# Reshaping a nanobody against a pyridoxamine 5'-phosphate oxidase family protein

The starting design is a 124-residue nanobody that rests, mainly through CDR2, on an acidic patch of strands and helix in an actinomycete pyridoxamine 5'-phosphate oxidase family protein. All structures and binding effects here are model predictions, and experiments might show otherwise.

Target sequence: MMPRRHQITMTPAEIADFLDREKTLVLGVQRPEAPHLTAMWFVRRGSDLLLWTYARSQKAVSARRHGRASVLVESGTTYETLQGLSADCDVEIVEDPDDVLAIGAAIADRYGSAMLSADSADGRAAELRAAGRRRIGLVLHPTRYRTWDHRKLGATTTTTAT

Starting nanobody: QVQLVESGGGLVQAGDSLRLACAASGITSRLKVMGWFRQAPGKEREYIARIRISIQVAYYADSVKGRYTISRDNAKNTAYLQMNSLKPEDTANYYCAAALKSSSGTSVEDYDYWGQGTQVTVSS

In silico complex, binder last:
């Protein structure tokens, strides 16, 4: 029997926890022939998702043209552990260099030495400034969520301690 | 239209702390920046701090850096200014400001809406 949708949906707190745990977001932007999909690092701020990308990328061009994007974040390798979130988002473009750098810094704080490798604070700041050149920020404002957490079925159907 | 109402001003002694609040009401969903300015008698209005709403990043004037903290409660549409280690030189009328453009910075002209101000007086 297929689970009823509402039994496995995430609460707002569960959405926040899931987005803070998962590292990669798939960004979908509109194109004439087919959507453009890319995996992105991101950081959550309240209900908003912060990204940055090169200003001349397809992501930036499409987001600027349409003001809309879709996101997908998912995890799990078995039916019983599937978790996911899909959202329709309004897109805010951020071009002020200090604000772009602040977004980059927030992402760097989340991903650490995978993004910035210099040993000193000044070296990391210079590295961040270099990475931010020719980039813009994207602030995604979710307007509609679709969520699923199959662990809720496992917790409901697993009544014995093991 | 947006209305801004400041509160929390008063008379304190040097070294004290004070917390100002700025409640925003009306059509607030388009606001991108909230900030604080101050004006001492006979001086021009001086930038103090601002917060970028969507990215939740704060910026400060050098004169208050390390002593003041701006924050925002998005659910209440309220910005706060925590002022620590107050000096007589901090005596001023403090104004909340808000802007519709995310590029708004440190100039009075960058801000679209203003509160009426709240007086902070720091005695020695």
């Amino acid at each position: 029997m297929m689970p009823r949708r509402h039994q496995i949906t995430m609460t707002p707190a569960e959405i926040a926890d899931f987005l803070d745990r998962e590292k990669t977001l798939v960004l979908g932007v509109q194109r004439p022939e087919a959507p453009h999909l890319t995996a992105m690092w991101f950081v959550r701020r309240g209900s908003d998702l912060l990204l940055w990308t090169y200003a001349r990328s397809q992501k930036a061009v499409s987001a600027r043209r349409h003001g809309r994007a879709s996101v997908l974040v998912e995890s799990g390798t078995t039916y019983e552990t599937l978790q996911g979130l899909s959202a329709d988002c309004d897109v805010e473009i951020v071009e002020d260099p200090d604000d772009v750098l602040a977004i980059g810094a927030a992402i760097a704080d989340r991903y650490g030495s995978a993004m910035l490798s210099a040993d000193s604070a000044d070296g990391r700041a210079a590295e961040l400034r270099a990475a931010g050149r020719r980039r813009i920020g994207l602030v995604l404002h979710p307007t509609r969520y679709r969520t699923w957490d199959h662990r809720k079925l496992g917790a409901t159907t697993t009544t014995t301690a093991t | 239209q947006v209305q801004l109402v400041e509160s929390g001003g008063g008379l304190v002694q040097a070294g004290d702390s004070l917390r100002l609040a700025c409640a925003a009401s009306g059509i607030t969903s388009r606001l991108k920046v909230m900030g604080w300015f101050r004006q001492a008698p006979g001086k021009e209005r001086e930038y103090i701090a601002r917060i970028r709403i969507s990215i939740q990043v704060a910026y400060y004037a050098d004169s208050v850096k390390g002593r003041y903290t701006i924050s925002r409660d998005n659910a209440k549409n309220t910005a706060y200014l925590q002022m620590n280690s107050l000096k007589p030189e901090d005596t001023a009328n403090y104004y909340c400001a808000a802007a519709l453009k995310s590029s708004s910075g440190t100039s009075v002209e960058d801000y679209d809406y203003w509160g009426q101000g709240t007086q902070v007086t720091v005695s020695s």

Numbering is sequential along each chain and follows no antibody scheme. The nanobody's Lys32 and Ser54 engage target Glu92, Arg52 pairs with target Asp99, and Tyr59 hydrogen-bonds to target Asp99 and the Asp98 backbone. Ile55 lies against target Leu50, Asp99 and Ile103, Gln56 against target Arg45, and Val57 against target Ala102.

Each trial mutates the best design so far, called the reference. Residues belong to the nanobody unless marked as the target's.

## Trial 1

Problem: What does Arg52Met + Ser54Pro + Tyr59Ala + Ser102Glu, spanning CDR2 and CDR3, do?

Solution: It is predicted to weaken binding, and no reliable pose emerges. The CDR2 mutations remove side chains that bond to target Glu92, Asp98 and Asp99, while Glu102 brings negative charge where serine grazes target Glu92 and Asp99. Any of these could contribute. The starting design remains the reference.

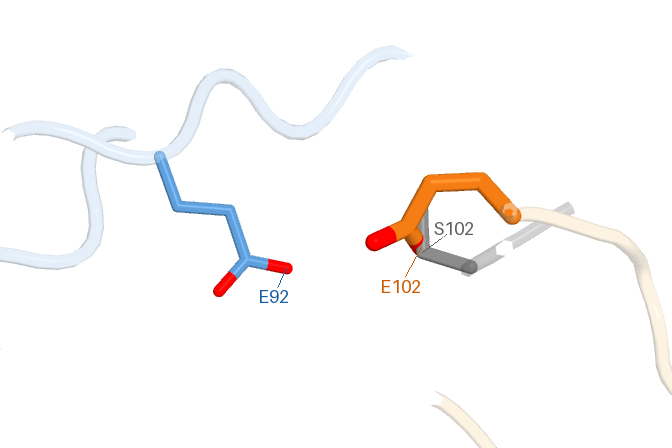
Ser102Glu near target Glu92, with the variant laid onto the earlier pose, the old side chain gray, the new one orange and the target blue. Here and below, any dashes link polar atoms that lie close in one sampled model; only those that persist from model to model count as bonds in the text.

## Trial 2

Problem: How does Lys32Arg in CDR1 fare?

Solution: Predicted affinity increases, making this the new reference. Arginine keeps lysine's salt bridge to target Glu92 and also lies against that residue. Its broad, flat guanidinium group probably offers more contact surface for the same charge.

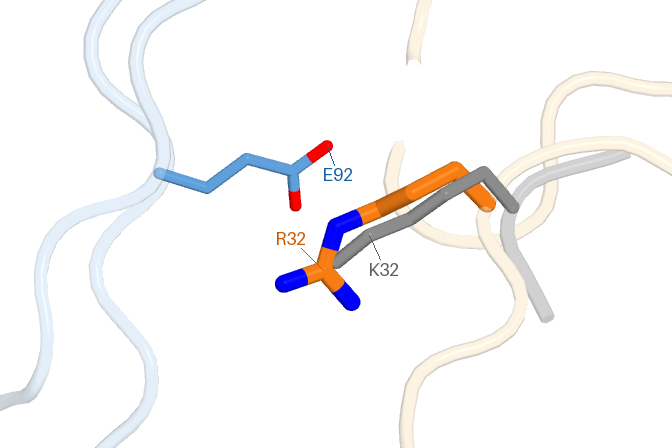
Lys32Arg beside target Glu92.

## Trial 3

Problem: What follows from Arg50Ser in CDR2?

Solution: The modelled interaction gets much weaker, so Arg50 stays. Arginine has no lasting target contact in the reference, and the variant cannot be placed with confidence, so contacts do not explain the loss. Removing positive charge near an acidic surface is one possible cause.

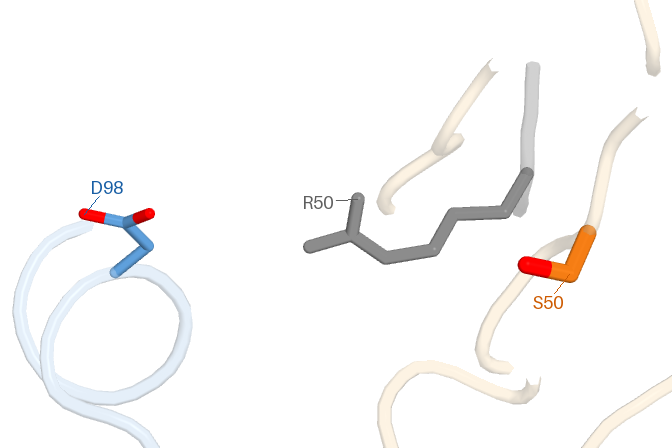
Arg50Ser with target Asp98.

## Trial 4

Problem: What is the effect of Ser102Lys in CDR3?

Solution: Predicted affinity decreases, and the reference stands. Serine only brushes target Glu92, Ile93, Asp96 and Asp99, and the lysine variant has no dependable pose. Although its charge complements these acids, lysine may be too long for the space.

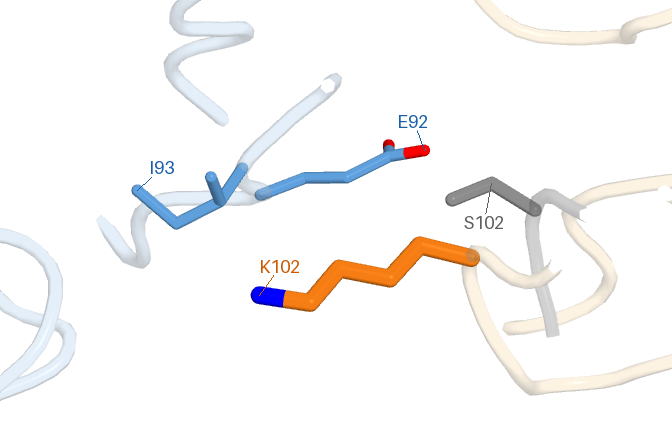
Ser102Lys near target Glu92 and Ile93.

## Trial 5

Problem: How does the design respond to Arg52His in CDR2?

Solution: The modelled interaction gets much stronger, and His52 is carried forward. Arginine's salt bridges to target Glu92 and Asp99 give way to a histidine hydrogen bond with target Glu92. Meanwhile, Arg50 gains salt bridges to target Asp96 and Asp99, and Arg32 reaches target His141. Ser54 loses its bond to target Glu92, and Ile55 leaves target Leu50. The compact ring seems to let the interface resettle, with Arg50 taking over the pairing with target Asp99.

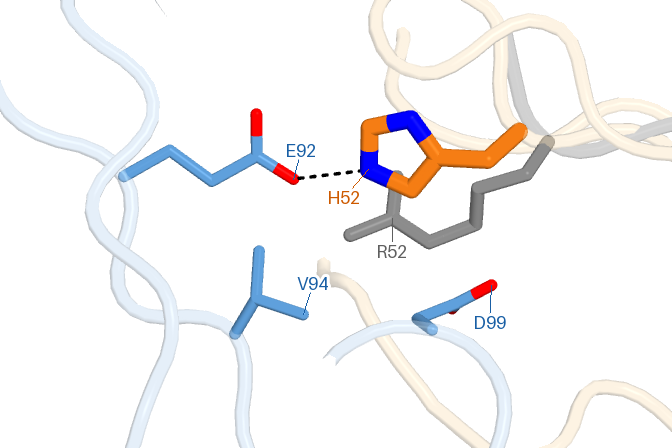
Arg52His among target Glu92, Val94 and Asp99.

## Trial 6

Problem: What happens with His52Lys + Ser54Thr + Val57Phe + Tyr59Asn, all in CDR2?

Solution: This set is predicted to weaken binding greatly and is dropped. In the reference, His52 bonds to target Glu92, Ser54 to target Asp48, and Tyr59 to target Asp98 and Asp99, while Val57 touches target Ala102. Reshaping all four plausibly disrupts that fit, but the variant's pose is uncertain and no single mutation can be blamed.

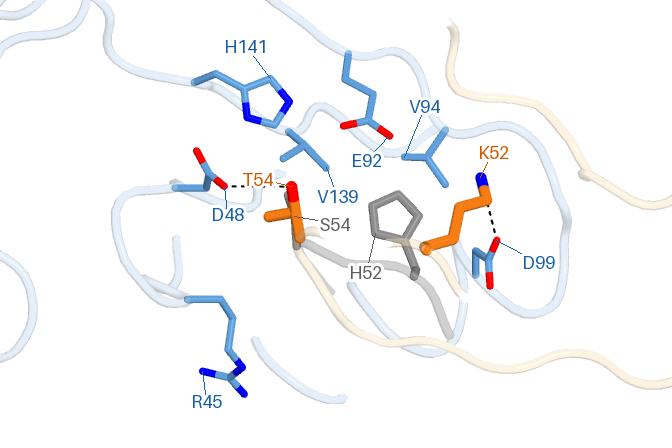
Ser54Thr and His52Lys amid target residues including Asp48, Glu92 and Asp99.

## Trial 7

Problem: Where does Arg50Ser + His52Met + Ser102His + Ser104Asn, across CDR2 and CDR3, lead?

Solution: Predicted affinity decreases sharply, with no convincing pose, and the reference is kept. The set removes the arginine paired with target Asp96 and Asp99, and replaces His52 and Ser102, both hydrogen-bonded to target Glu92. Ser104 merely skims target Asp96. Disruption of this polar network is a likely cause, though the individual effects cannot be separated.

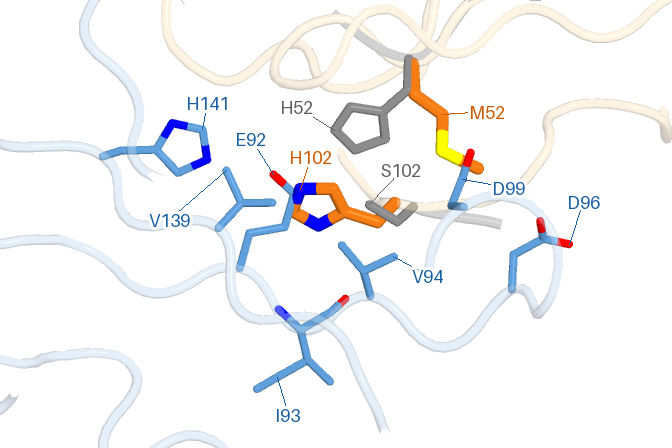
Ser102His and His52Met laid onto the earlier pose, near target residues including Glu92, Ile93 and Asp99.

## Trial 8

Problem: What does Asp110Glu in CDR3 do?

Solution: Predicted affinity stays about the same, and the mutation is not kept. Neither acid makes steady contact with the target. Tyr59 loses its packing and backbone hydrogen bond with target Asp99, at no evident cost.

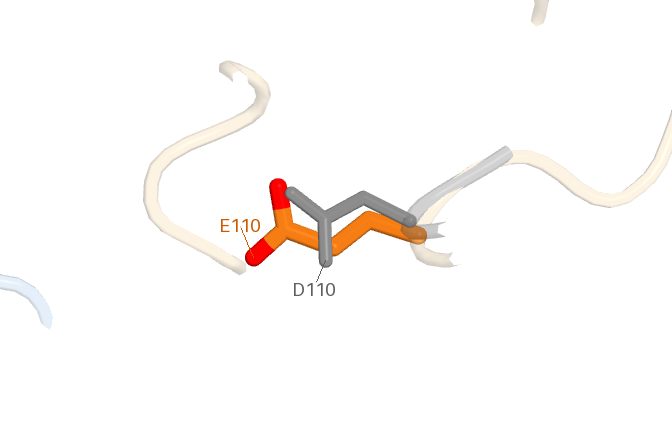
Asp110Glu, with no target residue close enough to draw.

## Trial 9

Problem: How does Ser104Val in CDR3 compare with the reference?

Solution: The modelled interaction gets weaker, so Ser104 remains. Serine lightly touches target Asp96, whereas valine finds no stable partner. Arg50 loses its salt bridges to target Asp96 and Asp99, and Tyr59 its bond to the target Asp98 backbone. A branched, nonpolar side chain may unsettle these neighbouring polar contacts.

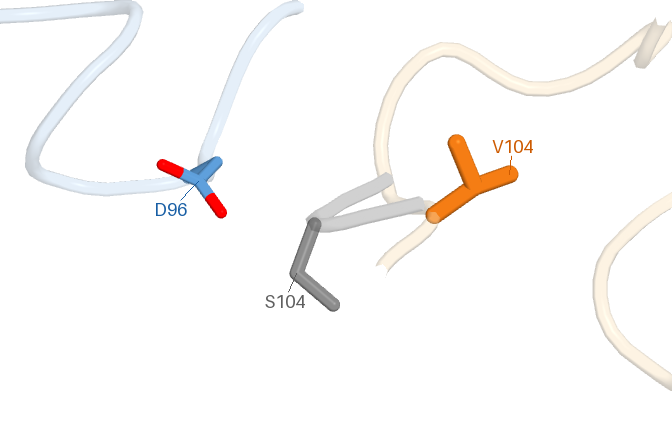
Ser104Val near target Asp96.

## Trial 10

Problem: What comes of Gln56Glu + Val57Thr + Ala58Thr + Ser107Arg, in CDR2 and CDR3?

Solution: The combination is predicted to strengthen binding, and all four mutations enter the reference. Position 57 trades packing on target Ala102 for a hydrogen bond to target Asp99. Position 56 loses contact with target Arg45, and positions 58 and 107 have no steady partner before or after.

Elsewhere, Ile55 gains target Val139. Tyr59 bonds to and lies against target Asp96, giving up its backbone bonds to target Asp98 and Asp99, while Arg50 loses its bridge to target Asp96. Threonine, shaped like valine but bearing a hydroxyl, may suit this acidic surface, although no variant isolates its effect.

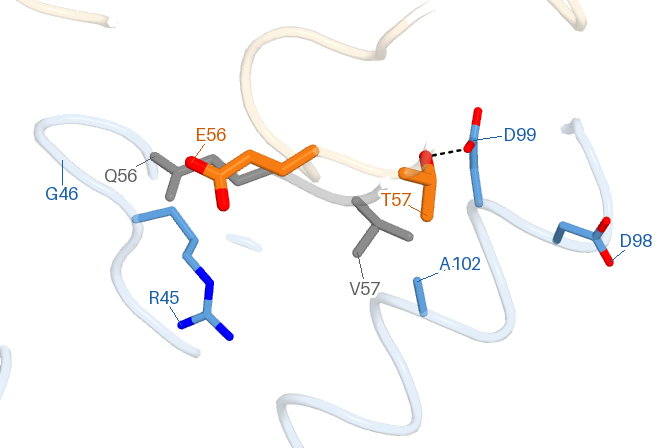
Val57Thr and Gln56Glu with target residues including Arg45, Asp99 and Ala102.

## Trial 11

Problem: What is the result of Lys101Arg in CDR3?

Solution: The modelled interaction is essentially unchanged, and Lys101 stays. Neither basic side chain holds on to the target. Tyr59 exchanges a hydrogen bond to target Asp98 for bonds to target Asp99, apparently an even trade.

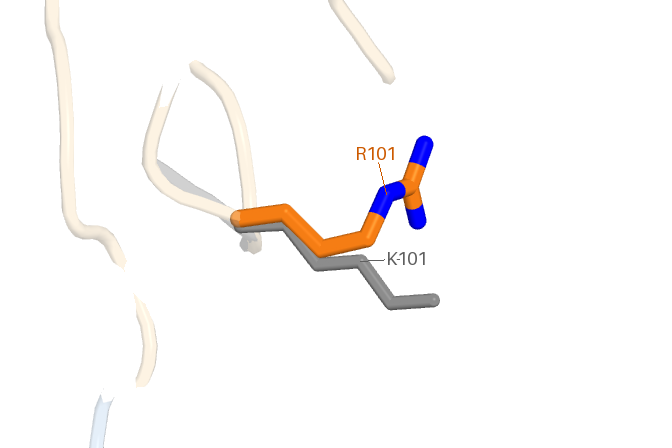
Lys101Arg, with no target residue near enough to show.

## Trial 12

Problem: How does Val108Ala in CDR3 turn out?

Solution: Predicted affinity holds roughly level, leaving the reference in place. Neither valine nor alanine consistently touches the target, which probably explains why trimming this side chain matters little.

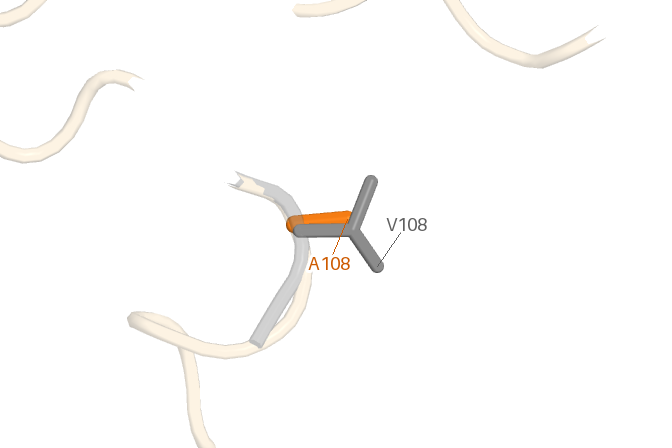
Val108Ala, with no target residue within drawing range.

## Trial 13

Problem: What happens when CDR3 takes Ser102Val?

Solution: The mutation is predicted to weaken binding severely and is discarded. Serine nestles against target Glu92 and hydrogen-bonds to both it and the target Ile93 backbone. Valine lacks the hydroxyl and only grazes target Glu92. Arg50 also loses its bridge to target Asp99, Arg32 its packing on target Glu92, and Tyr59 its packing on target Asp96. Together with Ser102Lys, this suggests a site for a small hydrogen-bonding side chain.

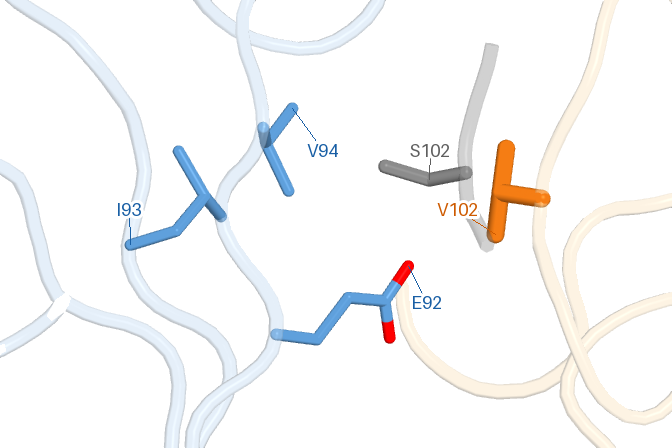
Ser102Val beside target Glu92, Ile93 and Val94.

## Trial 14

Problem: What effect does Ser54Ile in CDR2 have?

Solution: Predicted affinity decreases steeply, so Ser54 is retained. Isoleucine rests against target Asp48 and Val139 but cannot make serine's hydrogen bond to that aspartate. Ile55 loses target Val139, His52 its bond to target Glu92, and Arg32 its packing on target His141. The added bulk appears to gain contact at its neighbours' expense.

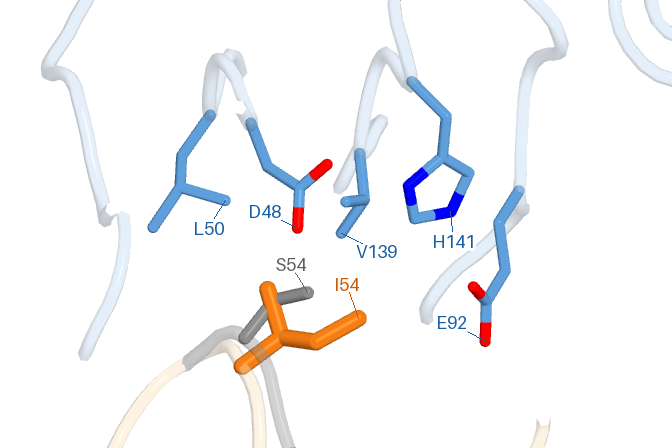
Ser54Ile among target Asp48, Leu50, Glu92, Val139 and His141.

## Trial 15

Problem: What does His52Arg, restoring the original CDR2 residue, do now?

Solution: The modelled interaction gets far weaker, and His52 stays. Arginine regains its salt bridges to target Glu92 and Asp99 in place of histidine's hydrogen bond. However, Ser54 switches from target Asp48 to target Glu92, and Ile55 from target Val94 to target Leu50. This echoes Trial 5 in reverse, suggesting that the fit of the whole loop outweighs one residue's salt bridges.

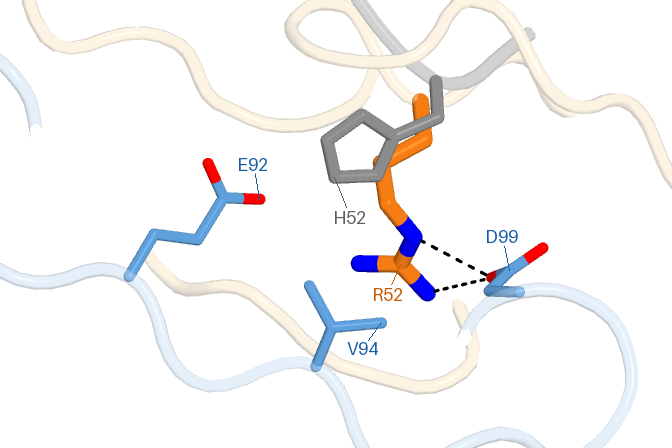
His52Arg with target Glu92, Val94 and Asp99.

## The resulting design

The best design comes from Trial 10 and carries Lys32Arg + Arg52His + Gln56Glu + Val57Thr + Ala58Thr + Ser107Arg. It is predicted to bind far more strongly than the starting nanobody, with a confidently modelled interface.

Final nanobody: QVQLVESGGGLVQAGDSLRLACAASGITSRLRVMGWFRQAPGKEREYIARIHISIETTYYADSVKGRYTISRDNAKNTAYLQMNSLKPEDTANYYCAAALKSSSGTRVEDYDYWGQGTQVTVSS

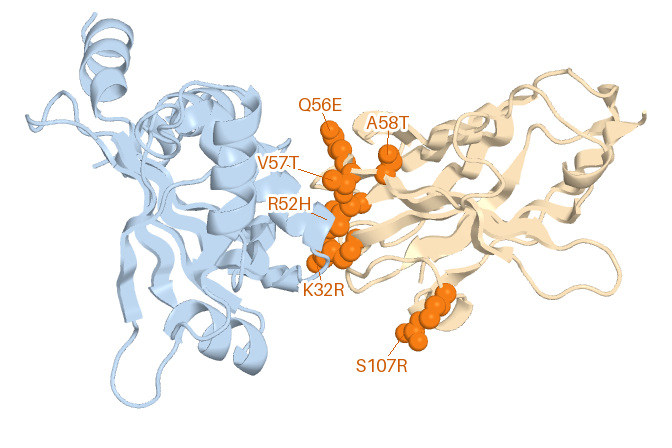
The whole final complex, with the target pale blue, the nanobody pale orange and side chains that differ from the start as orange spheres.

## What this target wants

The predictions favor well-placed positive charges and compact hydrogen-bonding side chains. Target Glu92, on a strand, is a hub served by arginine at 32, histidine at 52 and serine at 102. Target Asp99, on the helix, takes arginine at 50 and the hydroxyl of Thr57. Serine at 54 suits target Asp48, and Tyr59 spans target Asp96 and Asp98. Ile55 supplies hydrophobic contact with target Val94, Ile103 and Val139. Support for positions 55, 57 and 59 rests mainly on contacts, since none is mutated alone.

The predictions argue against removing Arg50, restoring arginine at 52, putting lysine at 102, or replacing the serines at 54, 102 and 104 with branched hydrophobic residues. Conservative changes at 101, 108 and 110 make little difference. Even on this acidic surface, positive charge appears to help only where the side chain fits.